Side-chain changes in a minibinder for a GCN5 family acetyltransferase

The binder covered a surface made of loops and neighbouring helical turns on a GCN5 family acetyltransferase from Alteromonadaceae. Aromatic and aliphatic side chains lay there among polar and charged ones.

Target sequence: MHIGNSARLSYHYVTEKDVEFLWELDQDEAVMRYINGGKPSSREDIRHIFIPRVQAFSNPALGWGLWRVEVTESRDSIGWILVRPFGFFTHSPETDNIELGWRFKRSSWGQGFATEAAKTVKDSLYLTGIDKFSAIANPANKASIKVMKNLGMTFSHELEYKDNLFHENVVVYAT

The starting design was a helical minibinder of 64 residues: MKTISELLDEYWENRDSDPYIRGNLIAQIMHFPQTPEESKLLKEVFESGDEEAYKKLKELLKKR

Predicted starting complex, target first:
Amino acid sequence: MHIGNSARLSYHYVTEKDVEFLWELDQDEAVMRYINGGKPSSREDIRHIFIPRVQAFSNPALGWGLWRVEVTESRDSIGWILVRPFGFFTHSPETDNIELGWRFKRSSWGQGFATEAAKTVKDSLYLTGIDKFSAIANPANKASIKVMKNLGMTFSHELEYKDNLFHENVVVYAT
Amino acid sequence: MKTISELLDEYWENRDSDPYIRGNLIAQIMHFPQTPEESKLLKEVFESGDEEAYKKLKELLKKR
């Protein structure tokens, strides 16, 4: 699957070659606040935990994976968009309900980039026949919830999310 | 290359194992084109482990 440029952004499918970008993104405590309480990721964590997890849900033909977001003019990599079935690592994965997620560098915040990127990815998937999208976040993560609302999602329910790496209460927003 | 029927067998044998193995098999199965009936049965198999849906889906795939 190919994702065309949006007004300011270009999209690149993430592979193991993106270790340095993924590591760099996860150095900022503010970026990691709602992930693990603000702890920076080591390169070891990126190589041996994060990348294998991304690879497990990667399917380039379906667009499942991470999409690295680049500012087209400057070629700066600023974040990624996650695409996978809702509940992929649980015992009840929903292949017709696509979870969108995002993580962006602090320097890129406040410019509508997360919304532009997530909408572009969502619209590209919609053109392939996907019409149900979801996102989750810590209820306190108001910035992430605002992006969900900007994507046309509405509150669905609260959920005790649990998989092999995470166990936390989240809010679910959906289209 | 494995067929969708072979991948479905592997999924069934591994459905309670490592979530990375289970998930990767889902990703591989979803690469194949599906009829509406096949999609409905796959949803029941993936979401709830429905054995009757699995058996019916296996029968449908034999016609391919």

Structures and outcomes were computed rather than measured, with each mutation's effect deduced from how a structure prediction model rated the interface. Each variant was made from the current lead, the best design so far, and compared with it. All mutations were in the binder.

The first variant combined p.Tyr20Lys and p.Ala27Phe in helix 2. Tyr20 had rested against target Arg53, Ala56 and Phe89, while Ala27 had touched target Trp64 and hydrogen-bonded through its backbone to target Asn59. Predicted affinity was far lower, and the binder could not be placed with confidence. Lost aromatic packing or crowding at position 27 might have been responsible.

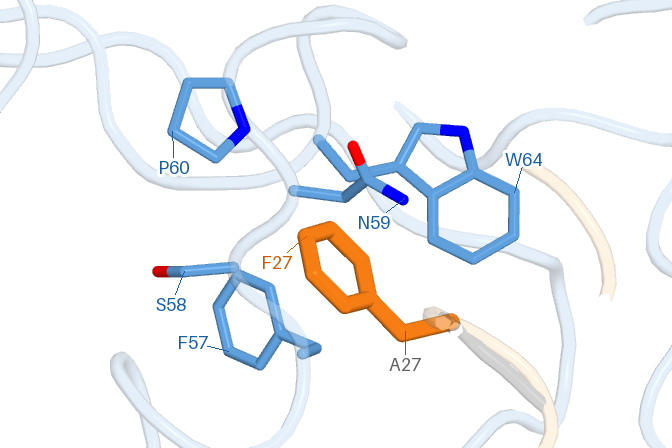
The p.Ala27Phe mutation is overlaid on the earlier pose, with the old side chain gray, the new one orange, and target residues including Asn59 and Trp64 blue. These views use one predicted model apiece and draw its polar contacts as dashes; some don't hold up in repeat predictions, and the text doesn't count them.

The next variant carried p.Pro19Gly and p.Ala27Thr, also in helix 2. Pro19 had lain against target Phe89 and Asn164, and Ala27 beside target Asn59 and Trp64. This was a better predicted binder and became the current lead. Gly19 only grazed the proline's partners, but Thr27 contacted target Asn59 and hydrogen-bonded to the backbone of target Ala56. Binder Tyr20 lost contact with Ala56 and gained a hydrogen bond to target Arg53, and binder Arg22 gained one to target His91. A small hydroxyl-bearing side chain plausibly suited the exposed target backbone, although neither mutation was tested alone.

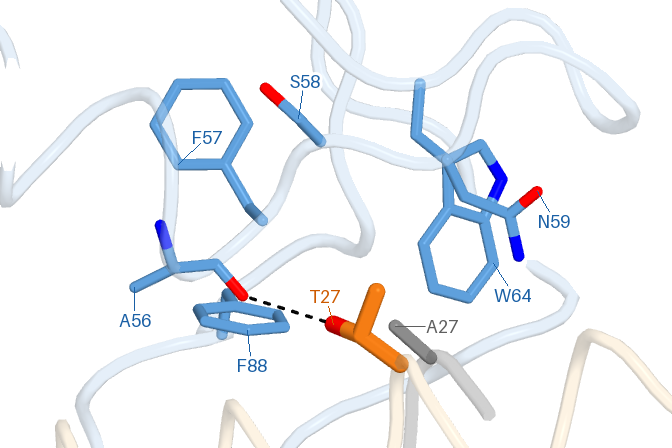
The p.Ala27Thr mutation is shown with target Ala56, Asn59 and Trp64.

In helix 3, p.Glu47Lys replaced a glutamate that had touched target Glu94, lain near target Asp96 and made a backbone hydrogen bond to target Ser92. The variant was superior by the score and was carried forward. Lys47 kept the backbone bond and formed a salt bridge with Glu94. Reversing the charge probably turned repulsion from this acidic loop into attraction.

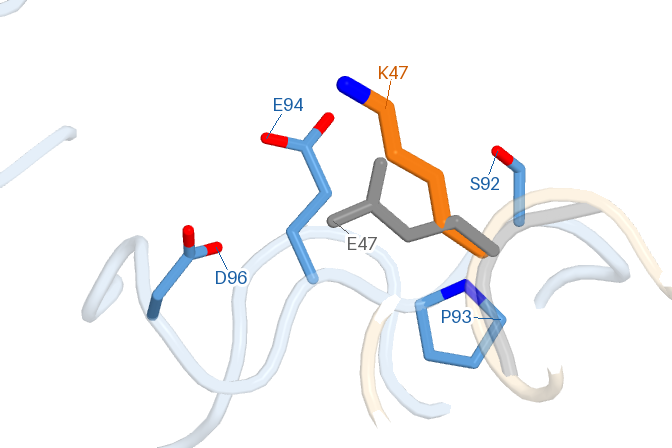
The p.Glu47Lys mutation appears beside target Ser92, Glu94 and Asp96.

The loop mutation p.Arg15Glu changed a residue that had only brushed target His91. Predicted affinity was lower. The backbone of Glu15 hydrogen-bonded to His91, but two other hydrogen bonds disappeared, from binder Asp18 to target Asn164 and from binder Arg22 to the backbone of target Phe89. The local gain apparently did not repay the losses nearby.

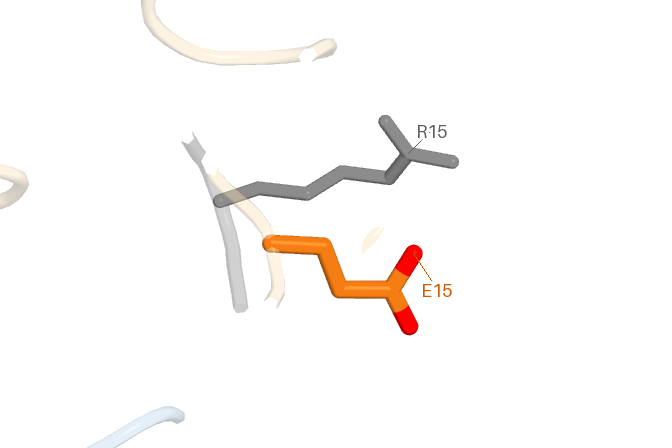
The p.Arg15Glu mutation is shown with no target residue close enough to draw.

Another variant paired p.Asp18Thr with p.Lys47Ile. Asp18, in a binder loop, had hydrogen-bonded to target Asn164, and Lys47 had engaged target Ser92 and Glu94. The result was a far poorer predicted binder. It adopted a different pose, in which Thr18 had no steady contact and Ile47 lay against target Glu44, His48 and Ile49. Removing two polar attachments at once may have left too little to specify the original orientation.

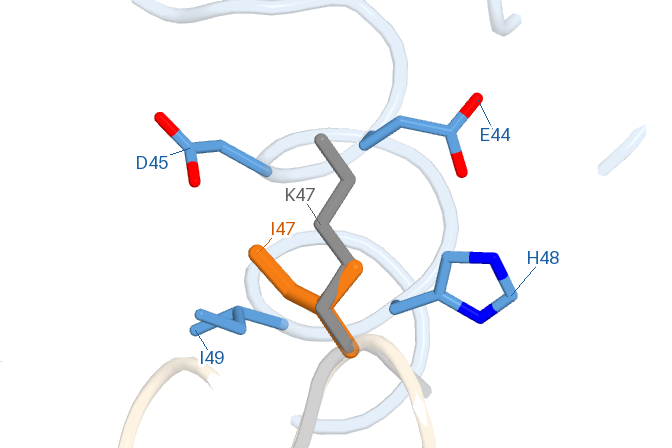
The p.Lys47Ile mutation is drawn near target Glu44, His48 and Ile49, with the old binder overlaid on the variant's pose.

The mutations p.Ser17His and p.Tyr20Asp came next. Ser17, in the loop, had scarcely reached target His91, whereas Tyr20 had contacted target Arg53, Phe89 and Asn164. By the score, the variant was far inferior. His17 remained peripheral. Asp20 touched Phe89 and hydrogen-bonded to Asn164 but did not engage Arg53, and binder Arg22 lost its bond to the Phe89 backbone. The short, charged aspartate probably covered this patch less well than the ring had, though the histidine could also have contributed.

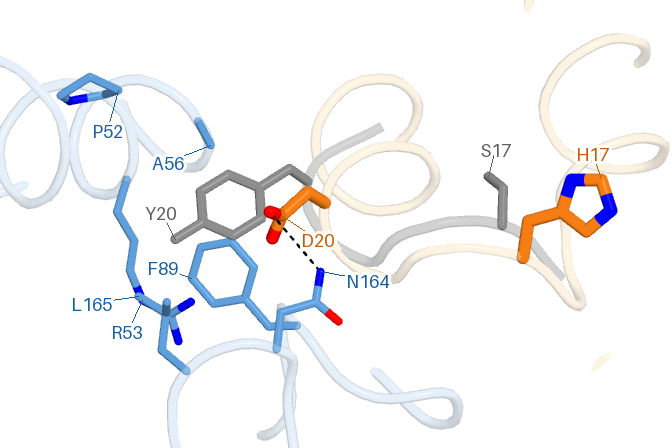
The p.Tyr20Asp and p.Ser17His mutations are shown with target Arg53, Phe89 and Asn164.

With p.Met30Ala, a helix 2 side chain that had nestled against target Leu62 and Trp64 was shortened to a methyl group. Predicted affinity was much lower, and no reliable pose emerged. Because this was the only change, it suggested that the methionine's reach into that hydrophobic patch was an important support for the interface.

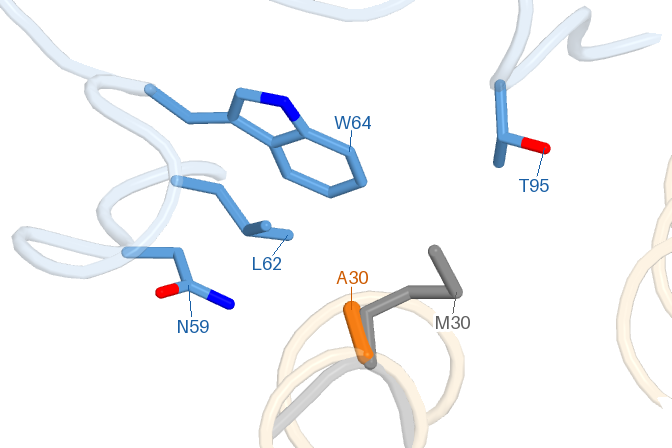
The p.Met30Ala mutation is overlaid on the earlier pose beside target Leu62 and Trp64.

The mutation p.Asp18Phe exchanged the loop's hydrogen-bond partner for target Asn164 for an aromatic residue. It gave a much poorer predicted binder. Phe18 leaned on target His91, while the hydrogen bonds from binder Tyr20 to target Arg53 and from binder Arg22 to the target Phe89 backbone were lost. The aspartate may therefore have helped to position its neighbours as well as making its own bond.

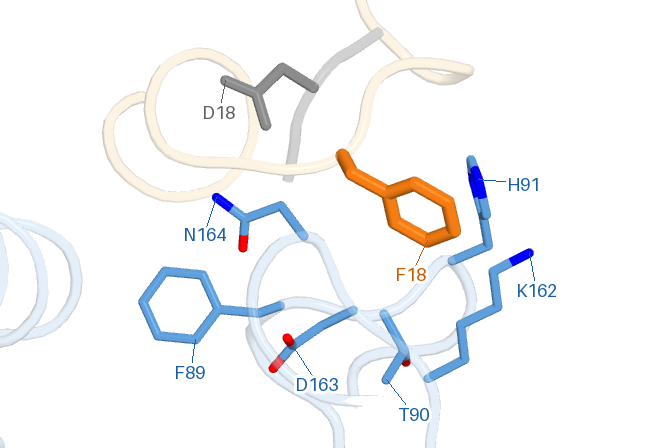
The p.Asp18Phe mutation appears with target Phe89, His91 and Asn164.

In helix 3, p.Lys43Leu replaced a lysine that had rested against target Asp96. This variant was far inferior by the score, and its placement was uncertain. Lys43 had formed a salt bridge with Asp96 in the starting design, so the likely cost was the exchange of a positive charge for a hydrocarbon beside an acidic loop.

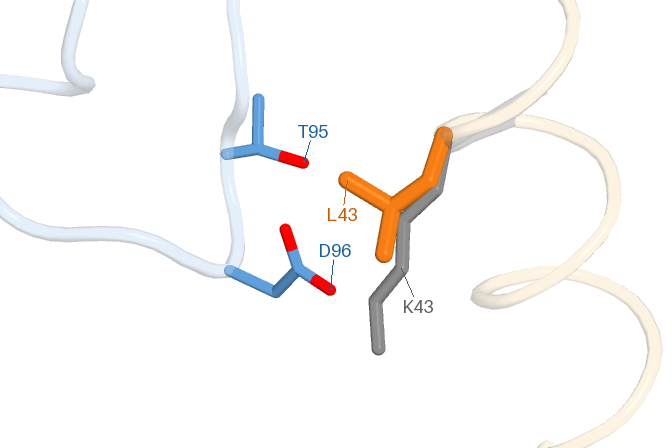
The p.Lys43Leu mutation is overlaid on the earlier pose near target Thr95 and Asp96.

Next, p.Tyr20Lys was made alone, at the tyrosine that had hydrogen-bonded to target Arg53 and touched target Phe89 and Asn164. Predicted affinity fell steeply, with no dependable model of the complex. Lysine lacked the ring's broad nonpolar face and would have brought a positive charge near Arg53, and either feature could explain the result.

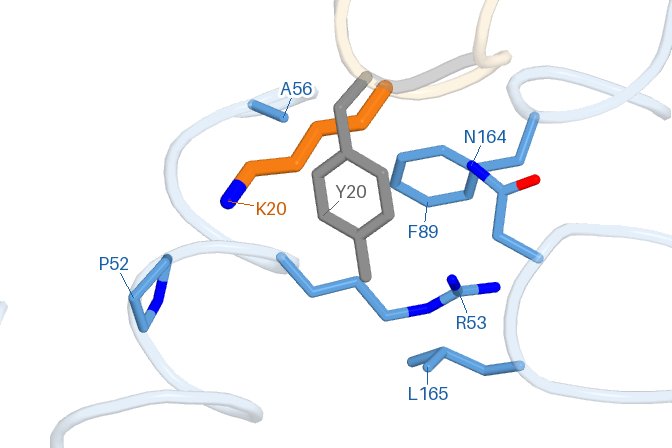
The p.Tyr20Lys mutation is shown with target Arg53, Ala56 and Phe89.

A double variant introduced p.Met30Arg and p.Lys47Arg. Met30 had contacted target Leu62 and Trp64, and Lys47 had paired with target Glu94. It was a far poorer predicted binder and had no convincing pose. Since position 47 kept its charge, a charged group in the hydrophobic site at position 30 seemed the likelier cause, but the two effects were not separated.

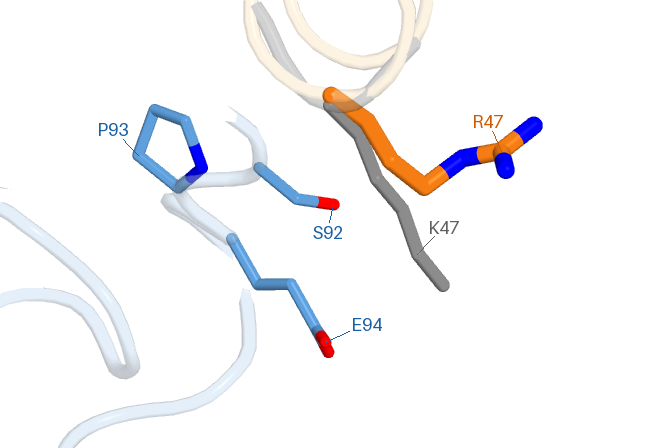
The p.Lys47Arg mutation is overlaid on the earlier pose by target Ser92, Pro93 and Glu94.

The following variant joined p.Tyr20Lys to p.Lys47Arg, altering the tyrosine beside target Arg53 and Phe89 and the lysine beside target Glu94. It proved greatly inferior by the score, and its contacts could not be assigned reliably. Lys20 alone had already caused a large decline, so the result said little about arginine at position 47.

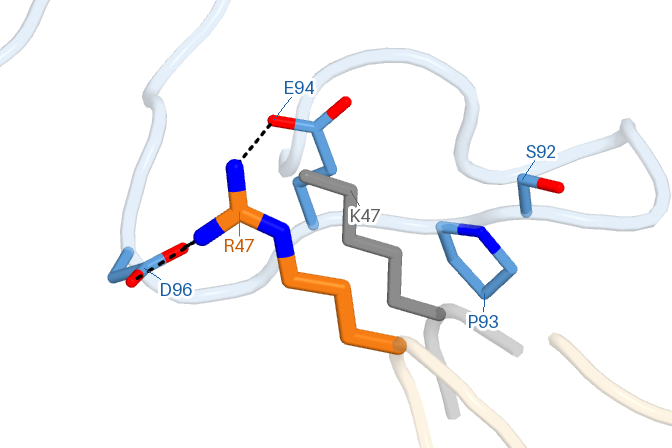
The p.Lys47Arg mutation appears with target Ser92, Glu94 and Asp96.

In the loop, p.Asp18Tyr replaced the aspartate bonded to target Asn164. Predicted affinity was far lower, and the binder found no well-defined position. Together with the phenylalanine variant, this suggested that the site suited a small carboxylate better than a bulky ring, even one bearing a hydroxyl.

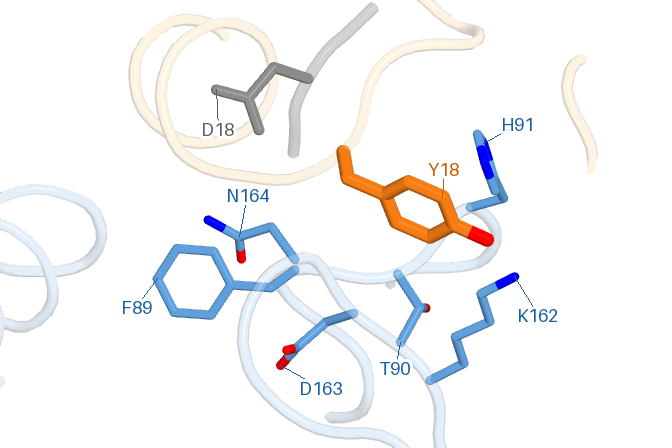
The p.Asp18Tyr mutation is drawn with target Phe89, His91 and Asn164.

The helix 2 mutation p.Asn24Thr altered a residue in only glancing contact with target Ala56 and Phe88. Predicted affinity was higher, and the variant became the current lead. Thr24 was just as marginal, but binder Tyr20 left target Arg53 and Asn164, settled against target Pro52 and Ala56, and hydrogen-bonded to the Pro52 backbone. The benefit may thus have been indirect, passing through a neighbour one helical turn away.

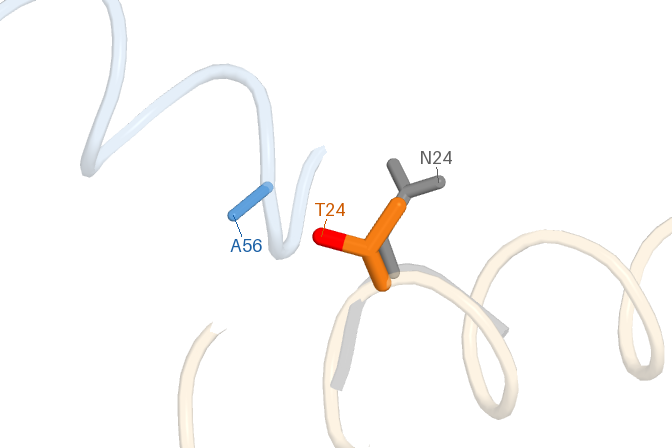
The p.Asn24Thr mutation is shown beside target Ala56.

On that background, p.Thr24Phe was combined with p.Lys43His. Thr24 had skimmed target Ala56 and Phe88, and Lys43 had touched target Asp96. The variant was much inferior by the score. Phe24 made little contact, His43 met target Thr95 and Asp96 and hydrogen-bonded to the former, and binder Tyr20 returned from target Pro52 to Arg53. That reversal or the reduced positive charge at position 43 might have mattered, but the contacts did not clearly explain so large a drop.

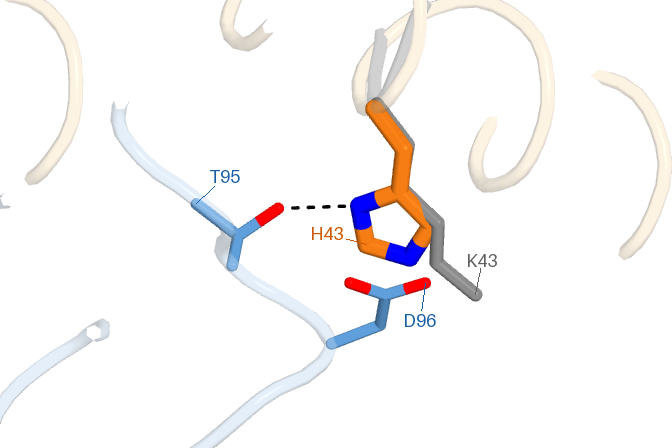
The p.Lys43His mutation appears next to target Thr95 and Asp96.

The mutations p.Tyr20Met and p.His31Arg were made together in helix 2. Tyr20 had engaged target Pro52 and Ala56, and His31 had lain against target Asn59. A better predicted binder resulted and took over as the current lead. Met20 spanned target Pro52, Arg53, Ala56 and Phe89, while Arg31 only brushed target Ser58 and Asn59. Binder Arg22 gained a hydrogen bond to the Phe89 backbone, and binder Thr27 lost contact with target Phe57. Flexible, nonpolar methionine may have fitted the patch more fully than a rigid ring, although Arg31 could have shared the credit.

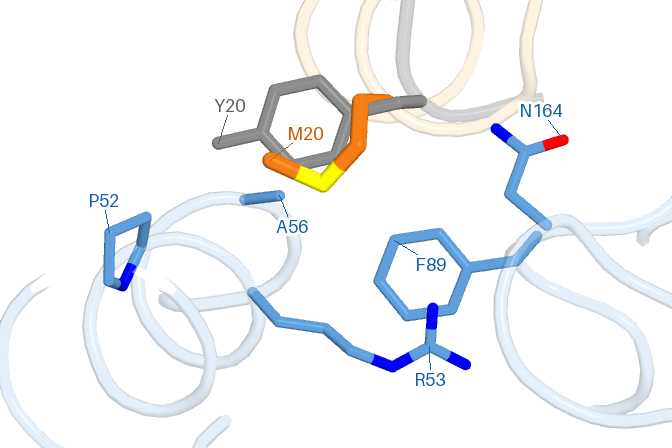
The p.Tyr20Met mutation is shown among target Pro52, Arg53, Ala56 and Phe89.

A further variant carried p.Arg15Tyr and p.Thr27Asp. Arg15 had made slight contact with target His91, and Thr27 had hydrogen-bonded to the backbone of target Ala56. Predicted affinity was much lower, and no trustworthy pose was obtained. A charged aspartate cannot donate a hydrogen bond to a backbone carbonyl as threonine can, which offered one explanation, though the tyrosine's part remained unknown.

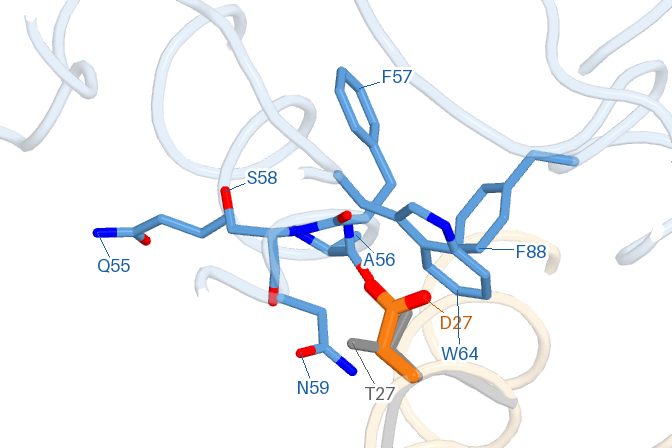
The p.Thr27Asp mutation is overlaid on the earlier pose near target Ala56, Asn59 and Trp64.

The best design overall retained p.Pro19Gly, p.Tyr20Met, p.Asn24Thr, p.Ala27Thr, p.His31Arg and p.Glu47Lys. It was a far better predicted binder than the starting design, and its interface was modelled with confidence.

Final sequence: MKTISELLDEYWENRDSDGMIRGTLITQIMRFPQTPEESKLLKEVFKSGDEEAYKKLKELLKKR

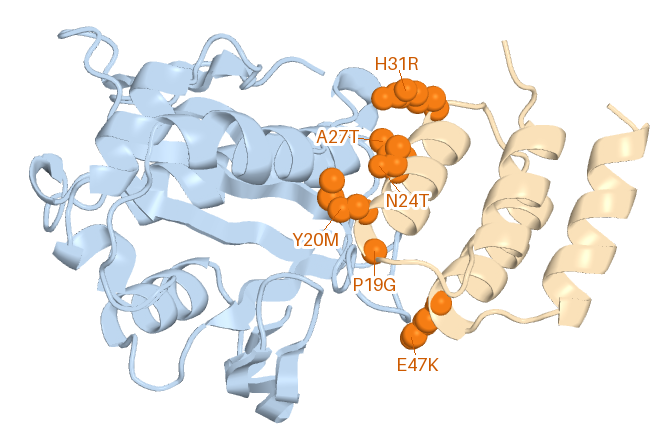
The whole final complex is shown with the target pale blue, the binder pale orange, and side chains that differ from the start as orange spheres.

The predictions favored a binder with long nonpolar side chains at two places on helix 2: Met20 against target Pro52, Arg53, Ala56 and Phe89, and Met30 against target Leu62 and Trp64. Around these they favored specific hydrogen bonds, from a small acidic Asp18 to target Asn164 and from a compact Thr27 to the target Ala56 backbone. On helix 3, lysines at positions 43 and 47 suited the acidic target residues Asp96 and Glu94. Three binder residues that were never varied completed the interface: Arg22 bonded to target His91 and the backbone of target Phe89 and Thr90, Ile26 met target Pro93, and Phe46 met target Thr95. Single mutations argued against aromatic rings at binder position 18, lysine at 20, alanine at 30, leucine at 43 and glutamate at 15 or 47. Paired mutations cast less certain doubt on aspartate at 20 or 27, phenylalanine at 24 or 27, and arginine at 30.